Designing a minibinder against a GCN5 family N-acetyltransferase

The target is a GCN5 family N-acetyltransferase from Actinomycetota: MFDSAVAWLTAQGRTGQWGSEPFSTDPARVARVEEWAAAGGMRIAEVDGEPAGCLVVGPAMPYVTPAPEPEVYVRVLVVDRRFPGRGIGAALLERARAEAAEQGISLVRVDCYAGDDGRLVKYYESQGFTRTEPFTVGEWPGQLLEMRL

The starting binder: GLTREEVEERMEEFYERKKAEGSVDEAELAAKAKELVSRLDGDWTPFDKQQYLNELYFFYESRQ

A model of the two together, with the target as the first chain:
Amino acid sequence: MFDSAVAWLTAQGRTGQWGSEPFSTDPARVARVEEWAAAGGMRIAEVDGEPAGCLVVGPAMPYVTPAPEPEVYVRVLVVDRRFPGRGIGAALLERARAEAAEQGISLVRVDCYAGDDGRLVKYYESQGFTRTEPFTVGEWPGQLLEMRL
Amino acid sequence: GLTREEVEERMEEFYERKKAEGSVDEAELAAKAKELVSRLDGDWTPFDKQQYLNELYFFYESRQ
């Protein structure tokens, strides 16, 4: 199972076919979200038993402003383009929120590419995040966002 | 700009060099991936760039 999930994610990356359209804001139609390969904290969203997206949480990178309190930091959010309009991103972000609540943590943060028309930043805002500050890594334009529970 | 193949070649060269130096720091991997993906040639949407970055990052993090 775990080897298959890693292979699936690697194959998705090598094809370059990850979502060219905005993540859906519709209610999740994901059958379930489960923790695979407990090592590394990978959470897999499934649709009809097939992997459809992945969430990884962990410490924030040192190039973003340190949090002033305990946090859940979204390190990876990946959605399989075969399942458009299913709300997979929203389901995975809700999983991150639920994990924060279970731990008594009031802060969830994420960063994303902020270039072009800022559409990805607007996606996270639609999910309840608020912009905090921009940053750069080389010429990569980033935006840090937060959600307070 | 860089092609996707060139990004992957440079990322692999970076990873192997850091591995030979004794360790691979997650922050360095993420920063290098961001630097390379920001230089991609072609019509990449913000969503495509972010997901490709995440795929590269996950791929290399999982090899540690």
């Amino acid at each position: 199972m775990f080897d298959s999930a890693v292979a699936w994610l690697t194959a998705q990356g090598r094809t370059g076919q990850w979502g060219s359209e905005p993540f859906s804001t519709d209610p999740a139609r994901v059958a379930r979200v489960e923790e695979w390969a407990a090592a590394g904290g990978m959470r897999i969203a499934e649709v009809d038993g097939e992997p459809a997206g992945c969430l990884v949480v962990g410490p924030a990178m040192p190039y973003v402003t340190p949090a002033p309190e305990p946090e859940v930091y979204v390190r990876v959010l990946v959605v399989d383009r075969r399942f458009p309009g299913r709300g997979i991103g929203a389901a995975l972000l809700e999983r991150a929120r639920a994990e924060a609540a279970e731990q008594g943590i009031s802060l969830v943060r994420v960063d994303c590419y902020a270039g072009d028309d800022g559409r990805l930043v607007k996606y996270y805002e639609s999910q309840g995040f608020t912009r905090t500050e921009p940053f750069t890594v080389g010429e990569w334009p980033g935006q840090l966002l937060e959600m307070r529970l | 700009g860089l092609t996707r193949e060139e990004v992957e070649e440079r990322m692999e060269e970076f990873y192997e060099r850091k591995k030979a130096e004794g360790s691979v720091d997650e922050a360095e991997l993420a920063a290098k991936a961001k630097e390379l993906v920001s230089r991609l040639d072609g019509d990449w949407t913000p969503f495509d760039k972010q997901q490709y970055l995440n795929e590269l990052y996950f791929f290399y993090e999982s090899r540690q």

All structures and binding effects here are computed, not measured.

What does P46Q+E55S+F58V do to the starting binder? In its third helix, Pro46 touches target Tyr113 and Asp116, Glu55 touches target Gly13 and Trp18, and Phe58 meets target Val6, Leu9 and Met42.

Result: The candidate is expected to be a much weaker binder and cannot be placed reliably. No single mutation can be blamed, and the starting design remains the current lead.

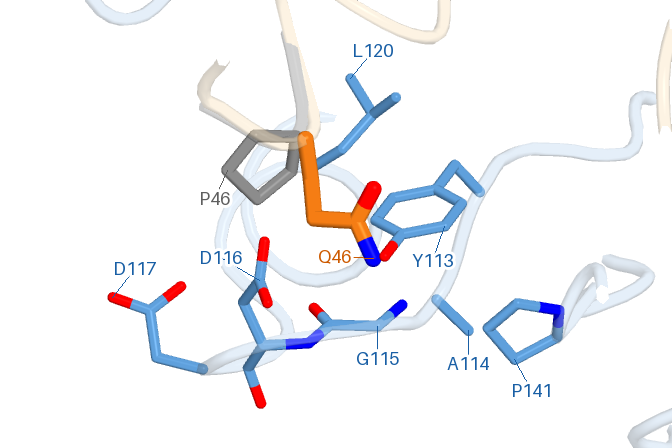
P46Q laid onto the earlier pose near target Tyr113 and Asp116, with the old side chain gray, the new one orange and target residues blue. Here and below, any dashes link polar atoms that lie close in one sampled model; some don't hold up in repeat predictions, and the text doesn't count them.

How does Q51M fare alone? Gln51, in helix 3, lies against target Trp18 and Val78 and hydrogen-bonds to the backbone of Val79.

Result: It underperforms badly in silico, with no dependable pose. Methionine is similar in size but lacks the amide, so that hydrogen bond probably helps anchor the helix.

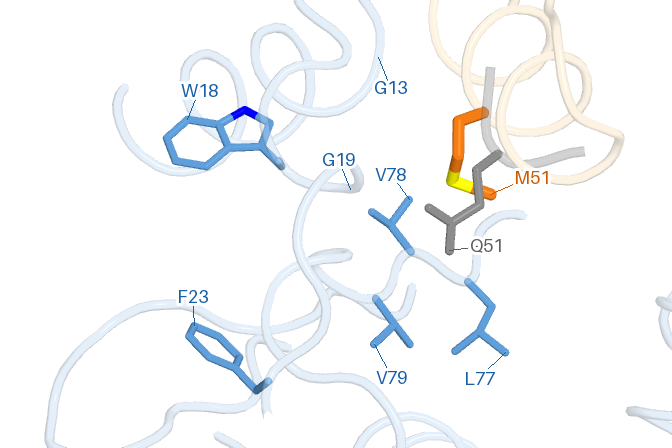
Q51M beside target Trp18, Val78 and Val79.

What about R39K+P46A+F59Y? Arg39, in helix 2, has no lasting target contact. Pro46 touches target Tyr113 and Asp116, and Phe59, in helix 3, touches target Thr10.

Result: This is expected to be a stronger binder and becomes the current lead. Lys39 grazes target Glu139, Tyr59 stays against Thr10, and Ala46 keeps proline's partners while adding a backbone hydrogen bond to Asp116. Unlike proline, alanine has a backbone NH to donate, a plausible but unisolated source of the gain.

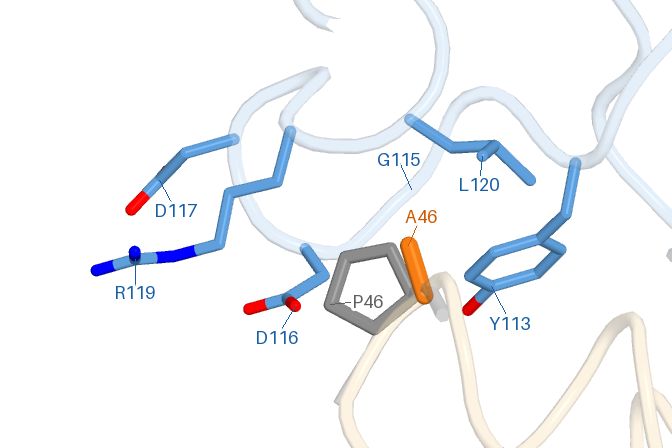
P46A beside target Tyr113 and Asp116.

What follows from A30V+K34W+D48W? In helix 2, Ala30 touches target Met61, while Lys34 hydrogen-bonds to target Tyr63 and lies against Val137 and Trp140. Asp48, in helix 3, touches target Trp18 and bonds to the Gly19 backbone.

Result: A much weaker binder is expected, and its placement is uncertain. The bulky tryptophans may crowd the interface.

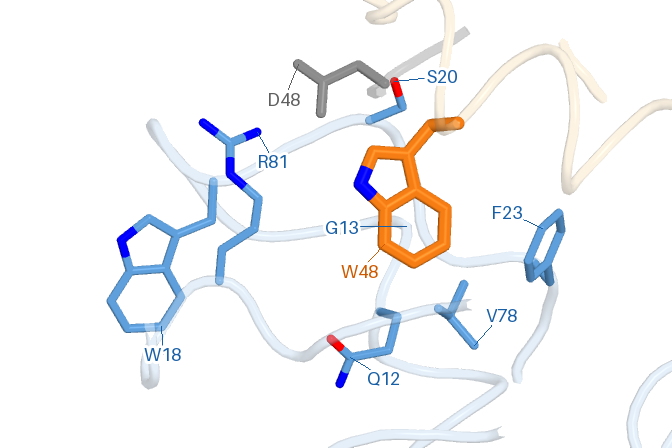
D48W near target Trp18, Ser20 and Arg81.

And K34M by itself? Binder Lys34 lies among target Tyr63, Val137 and Trp140, hydrogen-bonding to the tyrosine.

Result: The candidate outperforms the current lead in silico and replaces it. Met34 keeps the same neighbors without the hydrogen bond, suggesting that this hydrophobic patch prefers a flexible, uncharged chain. Elsewhere, binder Glu61 gains a salt bridge to target Arg75.

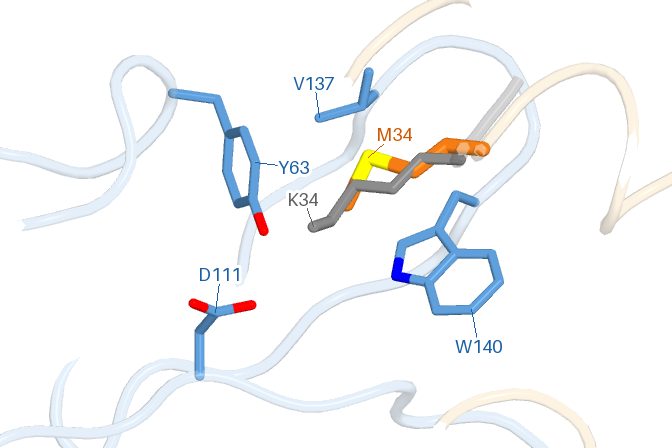
K34M among target Tyr63, Val137 and Trp140.

Does D48H matter? In the current lead, Asp48 forms a salt bridge with target Arg81.

Result: Predicted binding is essentially unchanged, so the mutation is not kept. His48 rests against target Trp18 and Gly19, perhaps offsetting the lost charge pair.

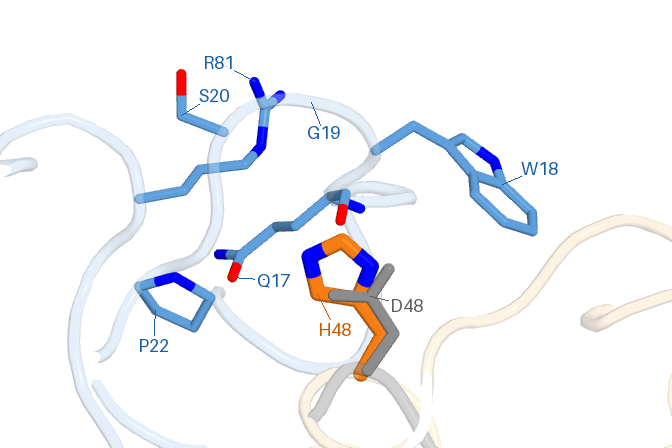
D48H near target Trp18, Gly19 and Arg81.

How does K49R+L53E+E61L compare? Along helix 3, Lys49 hydrogen-bonds to target Tyr113, Leu53 leans on target Trp140, and Glu61 pairs with target Arg75.

Result: It underperforms severely in silico and finds no convincing pose. Putting a carboxylate against the tryptophan ring is a likely cost, though the other mutations may contribute.

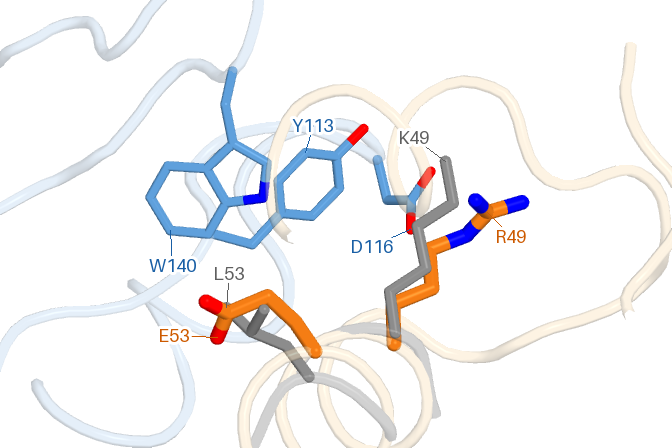
K49R+L53E near target Tyr113 and Trp140.

What happens with D48R+Q50I+N54M? In helix 3, Asp48 pairs with target Arg81, and Asn54 touches target Val76. Gln50 meets target Cys112 and Leu120 and hydrogen-bonds to the Tyr113 backbone.

Result: The expectation is a far weaker binder, with no trustworthy placement. Isoleucine cannot reproduce glutamine's hydrogen bond, and the new arginine might repel target Arg81.

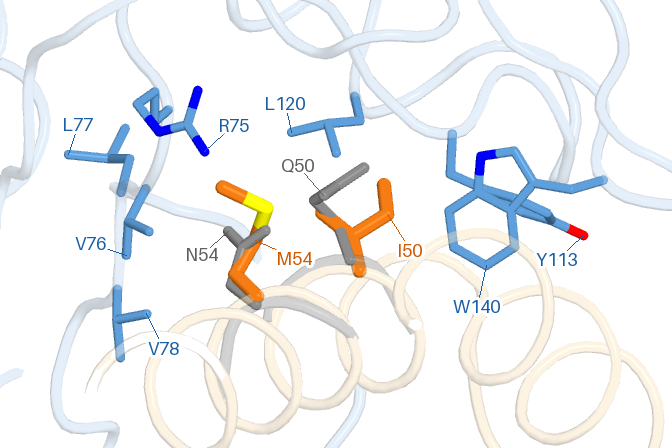
Q50I+N54M laid onto the earlier pose near target Val76, Leu77 and Tyr113.

What of Q50F+N54V+Y57E? Binder Gln50 and Asn54 have the contacts just described, while Tyr57, further along the helix, lies against target Met61.

Result: This candidate underperforms heavily in silico, its pose unresolved. Both amides again give way to hydrophobic groups, hinting that the target backbone needs polar partners here, but losing the tyrosine ring could also matter.

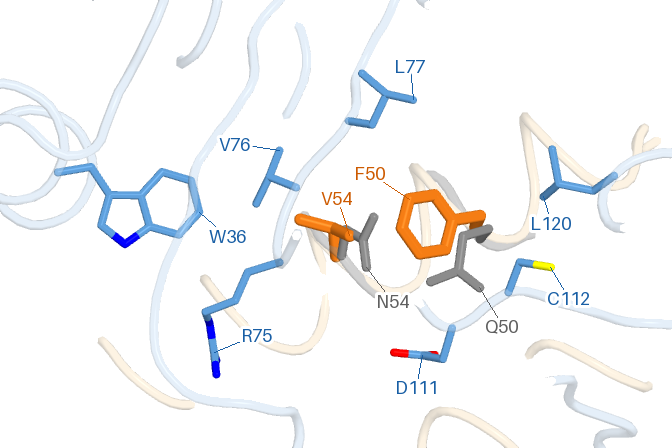
Q50F+N54V near target Val76, Cys112 and Leu120.

What does E61M do alone? Binder Glu61, late in helix 3, forms a salt bridge with target Arg75.

Result: A weaker binder is expected. The pose shifts, and the new methionine meets target Trp36, as does binder Phe58. These contacts apparently do not make up for the lost charge pair or the changed seating.

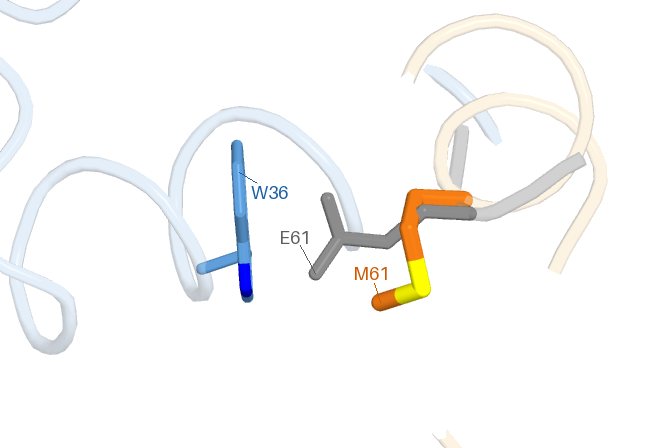
E61M beside target Trp36, with the old binder laid onto the new pose.

How does E26W+A46V+Y59L perform? Glu26, in helix 2, touches target Pro62 and pairs with Arg75. Ala46 touches target Tyr113 and bonds through its backbone to Asp116, while Tyr59 now lacks a persistent partner.

Result: It underperforms by a wide margin in silico. Trp26 lies against target Met61 and Pro62, Val46 keeps alanine's neighbors, and Leu59 skims target Val6 and Thr10. The salt bridge and backbone bond disappear, as does the bond from binder Lys49 to target Tyr113, which together may explain the drop.

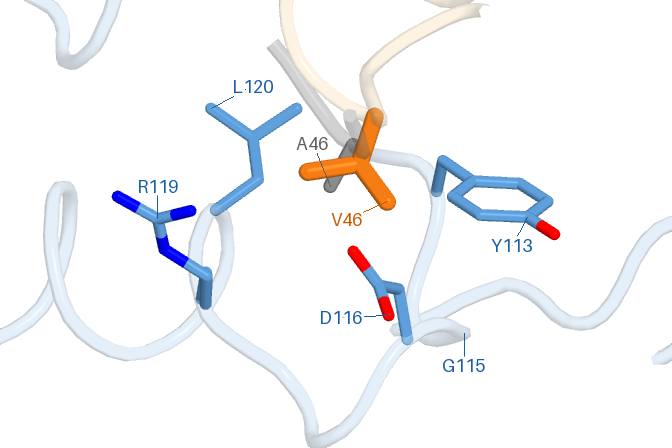
A46V beside target Tyr113 and Asp116.

What comes of A31K+K49Y+L53V? Ala31, in helix 2, brushes target Val137, Lys49 hydrogen-bonds to target Tyr113, and Leu53 touches target Trp140.

Result: The candidate is level with the current lead in silico and is set aside. Lys31 reaches target Tyr63 and Val137, Tyr49 contacts Tyr113 and Trp140, and Val53 still meets Trp140. Added packing may balance the loss of the hydrogen bond and of binder Glu61's salt bridge.

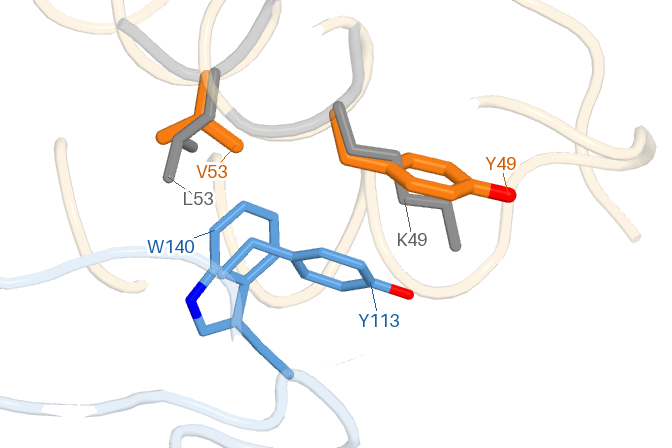
K49Y+L53V beside target Tyr113 and Trp140.

And T3S+R4L+A30V? Thr3, in the opening loop, makes no regular contact. Arg4, in helix 1, grazes target Arg14, and Ala30 touches target Tyr63.

Result: Expected binding stays about the same, and the current lead stands. Ser3 remains unengaged, Leu4 skims target Gly13 and Arg14, and Val30 meets Pro62 and Tyr63. This tolerance points toward the tryptophans as the trouble in A30V+K34W+D48W.

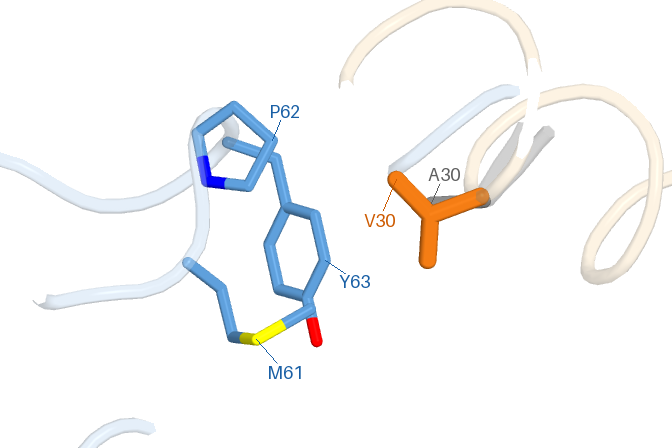
A30V near target Pro62 and Tyr63.

What is the effect of D48G+K49E+E55Y? Asp48 pairs with target Arg81, Lys49 bonds to target Tyr113, and Glu55 now only brushes target Leu9, Gly13 and Val78.

Result: This is expected to be a much weaker binder. Tyr55 contacts target Leu9 and Thr10, but Gly48 hardly reaches Trp18 and Gly19, and Glu49 touches Tyr113 without the hydrogen bond. Glycine may loosen the helix, and the new negative charge may suit this site poorly.

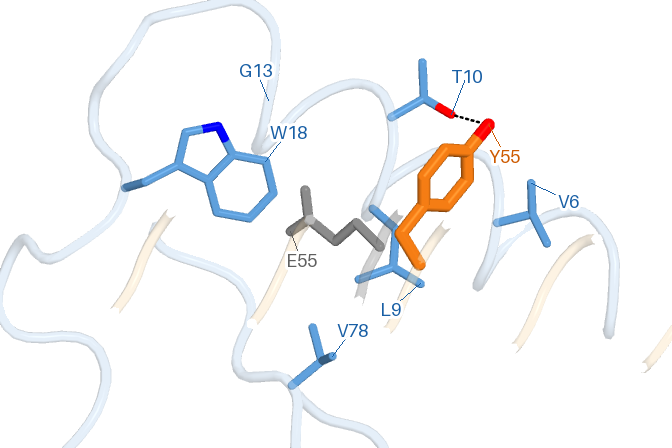
E55Y near target Leu9, Thr10 and Trp18.

Where does A27I+E55A+E61M land? Ala27, in helix 2, touches target Pro62, Glu55 lightly contacts the target around Gly13, and Glu61 pairs with target Arg75.

Result: The candidate underperforms in silico. Ile27 stays on target Pro62 and Ala55 touches Gly13, while the new methionine finds no stable partner. Since E61M also costs predicted binding alone, it is the likeliest cause.

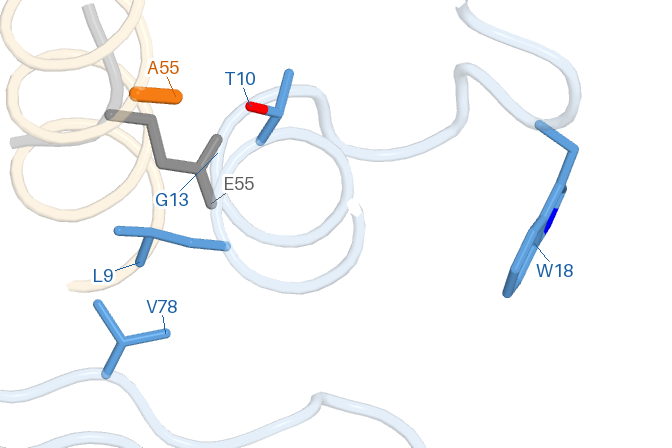
E55A near target Gly13 and Trp18.

What does F47D+D48S+Q50L bring? Phe47, early in helix 3, nestles among target Pro22, Phe23, Arg119, Leu120 and Tyr123. Asp48 pairs with target Arg81, and Gln50 bonds to the target's Tyr113 backbone.

Result: A far weaker binder is expected, with no credible pose. Aspartate probably suits this largely hydrophobic pocket poorly, and the glutamine's amide is lost too.

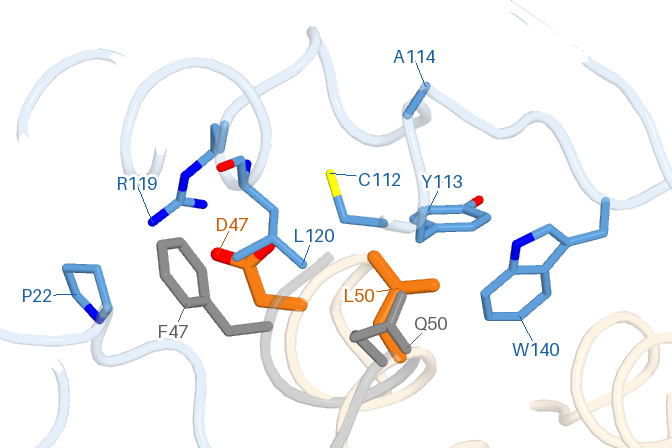
F47D+Q50L laid onto the earlier pose near target Pro22, Tyr113 and Leu120.

How about D48Q+E55Y+F58V? Asp48 pairs with target Arg81, Glu55 grazes target Leu9, Gly13 and Val78, and Phe58 meets target Val6, Leu9, Met42 and Val76.

Result: It outperforms in silico and becomes the current lead. Gln48 hydrogen-bonds to the target's Trp18 backbone and lies along Gly19 and Ser20. Tyr55 covers target Thr10, Gly13 and Trp18, while Val58 retains Leu9. Binder Glu61 loses its salt bridge, so that pair seems dispensable here. E55Y and F58V each appeared in a poorly performing candidate, so the combination probably matters.

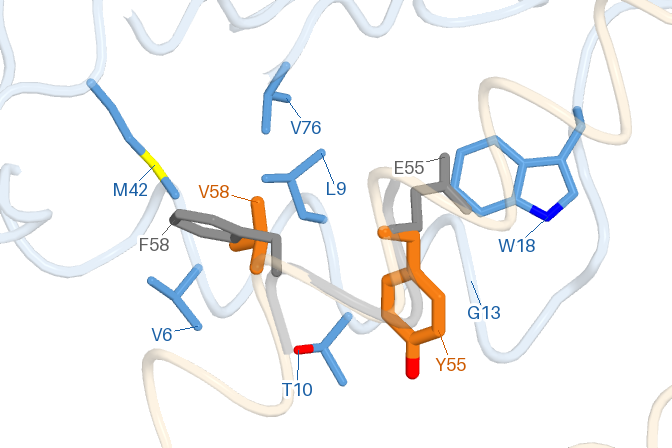
E55Y+F58V near target Leu9, Thr10, Gly13 and Trp18.

What changes with Y55E+V58L+S62A? Along helix 3, Tyr55 covers target Thr10, Gly13 and Trp18, Val58 touches target Leu9, and Ser62 touches target Val6.

Result: The two designs are comparable in silico, so the current lead stays. Glu55 keeps only target Trp18, Leu58 reaches Trp8 and Val76, and Ala62 brushes Leu9. Either the leucine compensates or the tyrosine is not essential.

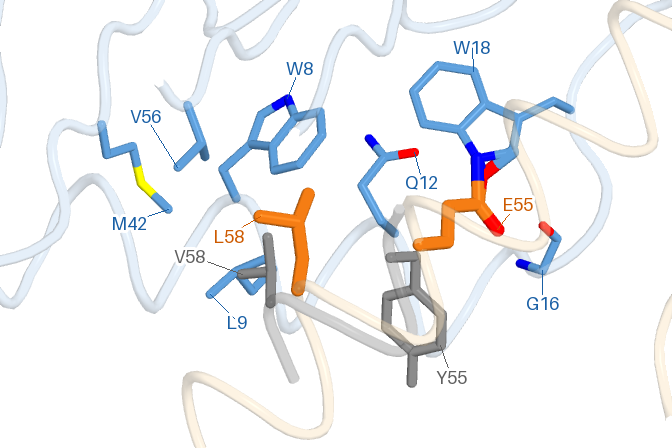
Y55E+V58L near target Trp8, Leu9 and Trp18.

The best design overall carries K34M+R39K+P46A+D48Q+E55Y+F58V+F59Y. It is expected to be a much stronger binder than the start, with a confidently predicted interface.

Its sequence: GLTREEVEERMEEFYERKKAEGSVDEAELAAKAMELVSKLDGDWTAFQKQQYLNYLYVYYESRQ

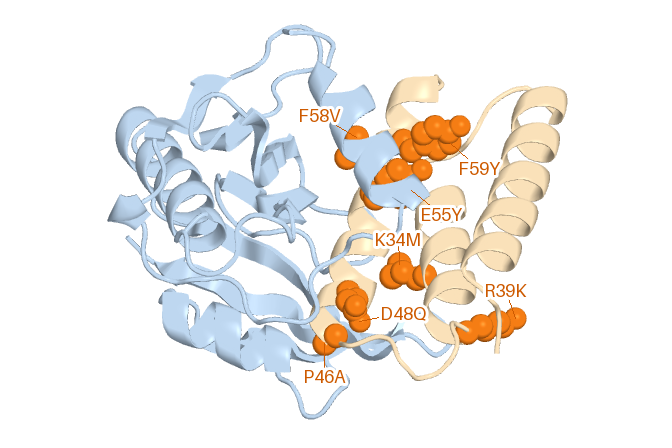
The final complex, with the target pale blue, the binder pale orange and side chains that differ from the start as orange spheres.

For this target, the predictions favor an interface carried by binder helix 3. They favor an aromatic Phe47 in the pocket around target Phe23 and Leu120, and amides at Gln50, Gln51 and Asn54 bonding to the target backbone at Tyr113, Val79 and Leu77. Only Gln51 is tested alone. Small Ala46 suits target Asp116, and Gln48 suits the Trp18 loop.

Flexible, nonpolar Met34 and a hydrophobic residue at binder position 53 are favored against target Trp140, with Glu26 facing target Arg75. Binder positions 55 and 58 allow more variety. The predictions disfavor methionine at binder positions 51 and 61 and, less certainly, hydrophobic replacements at 50 and 54, acids at 47, 49 and 53, and tryptophan at 26, 34 and 48.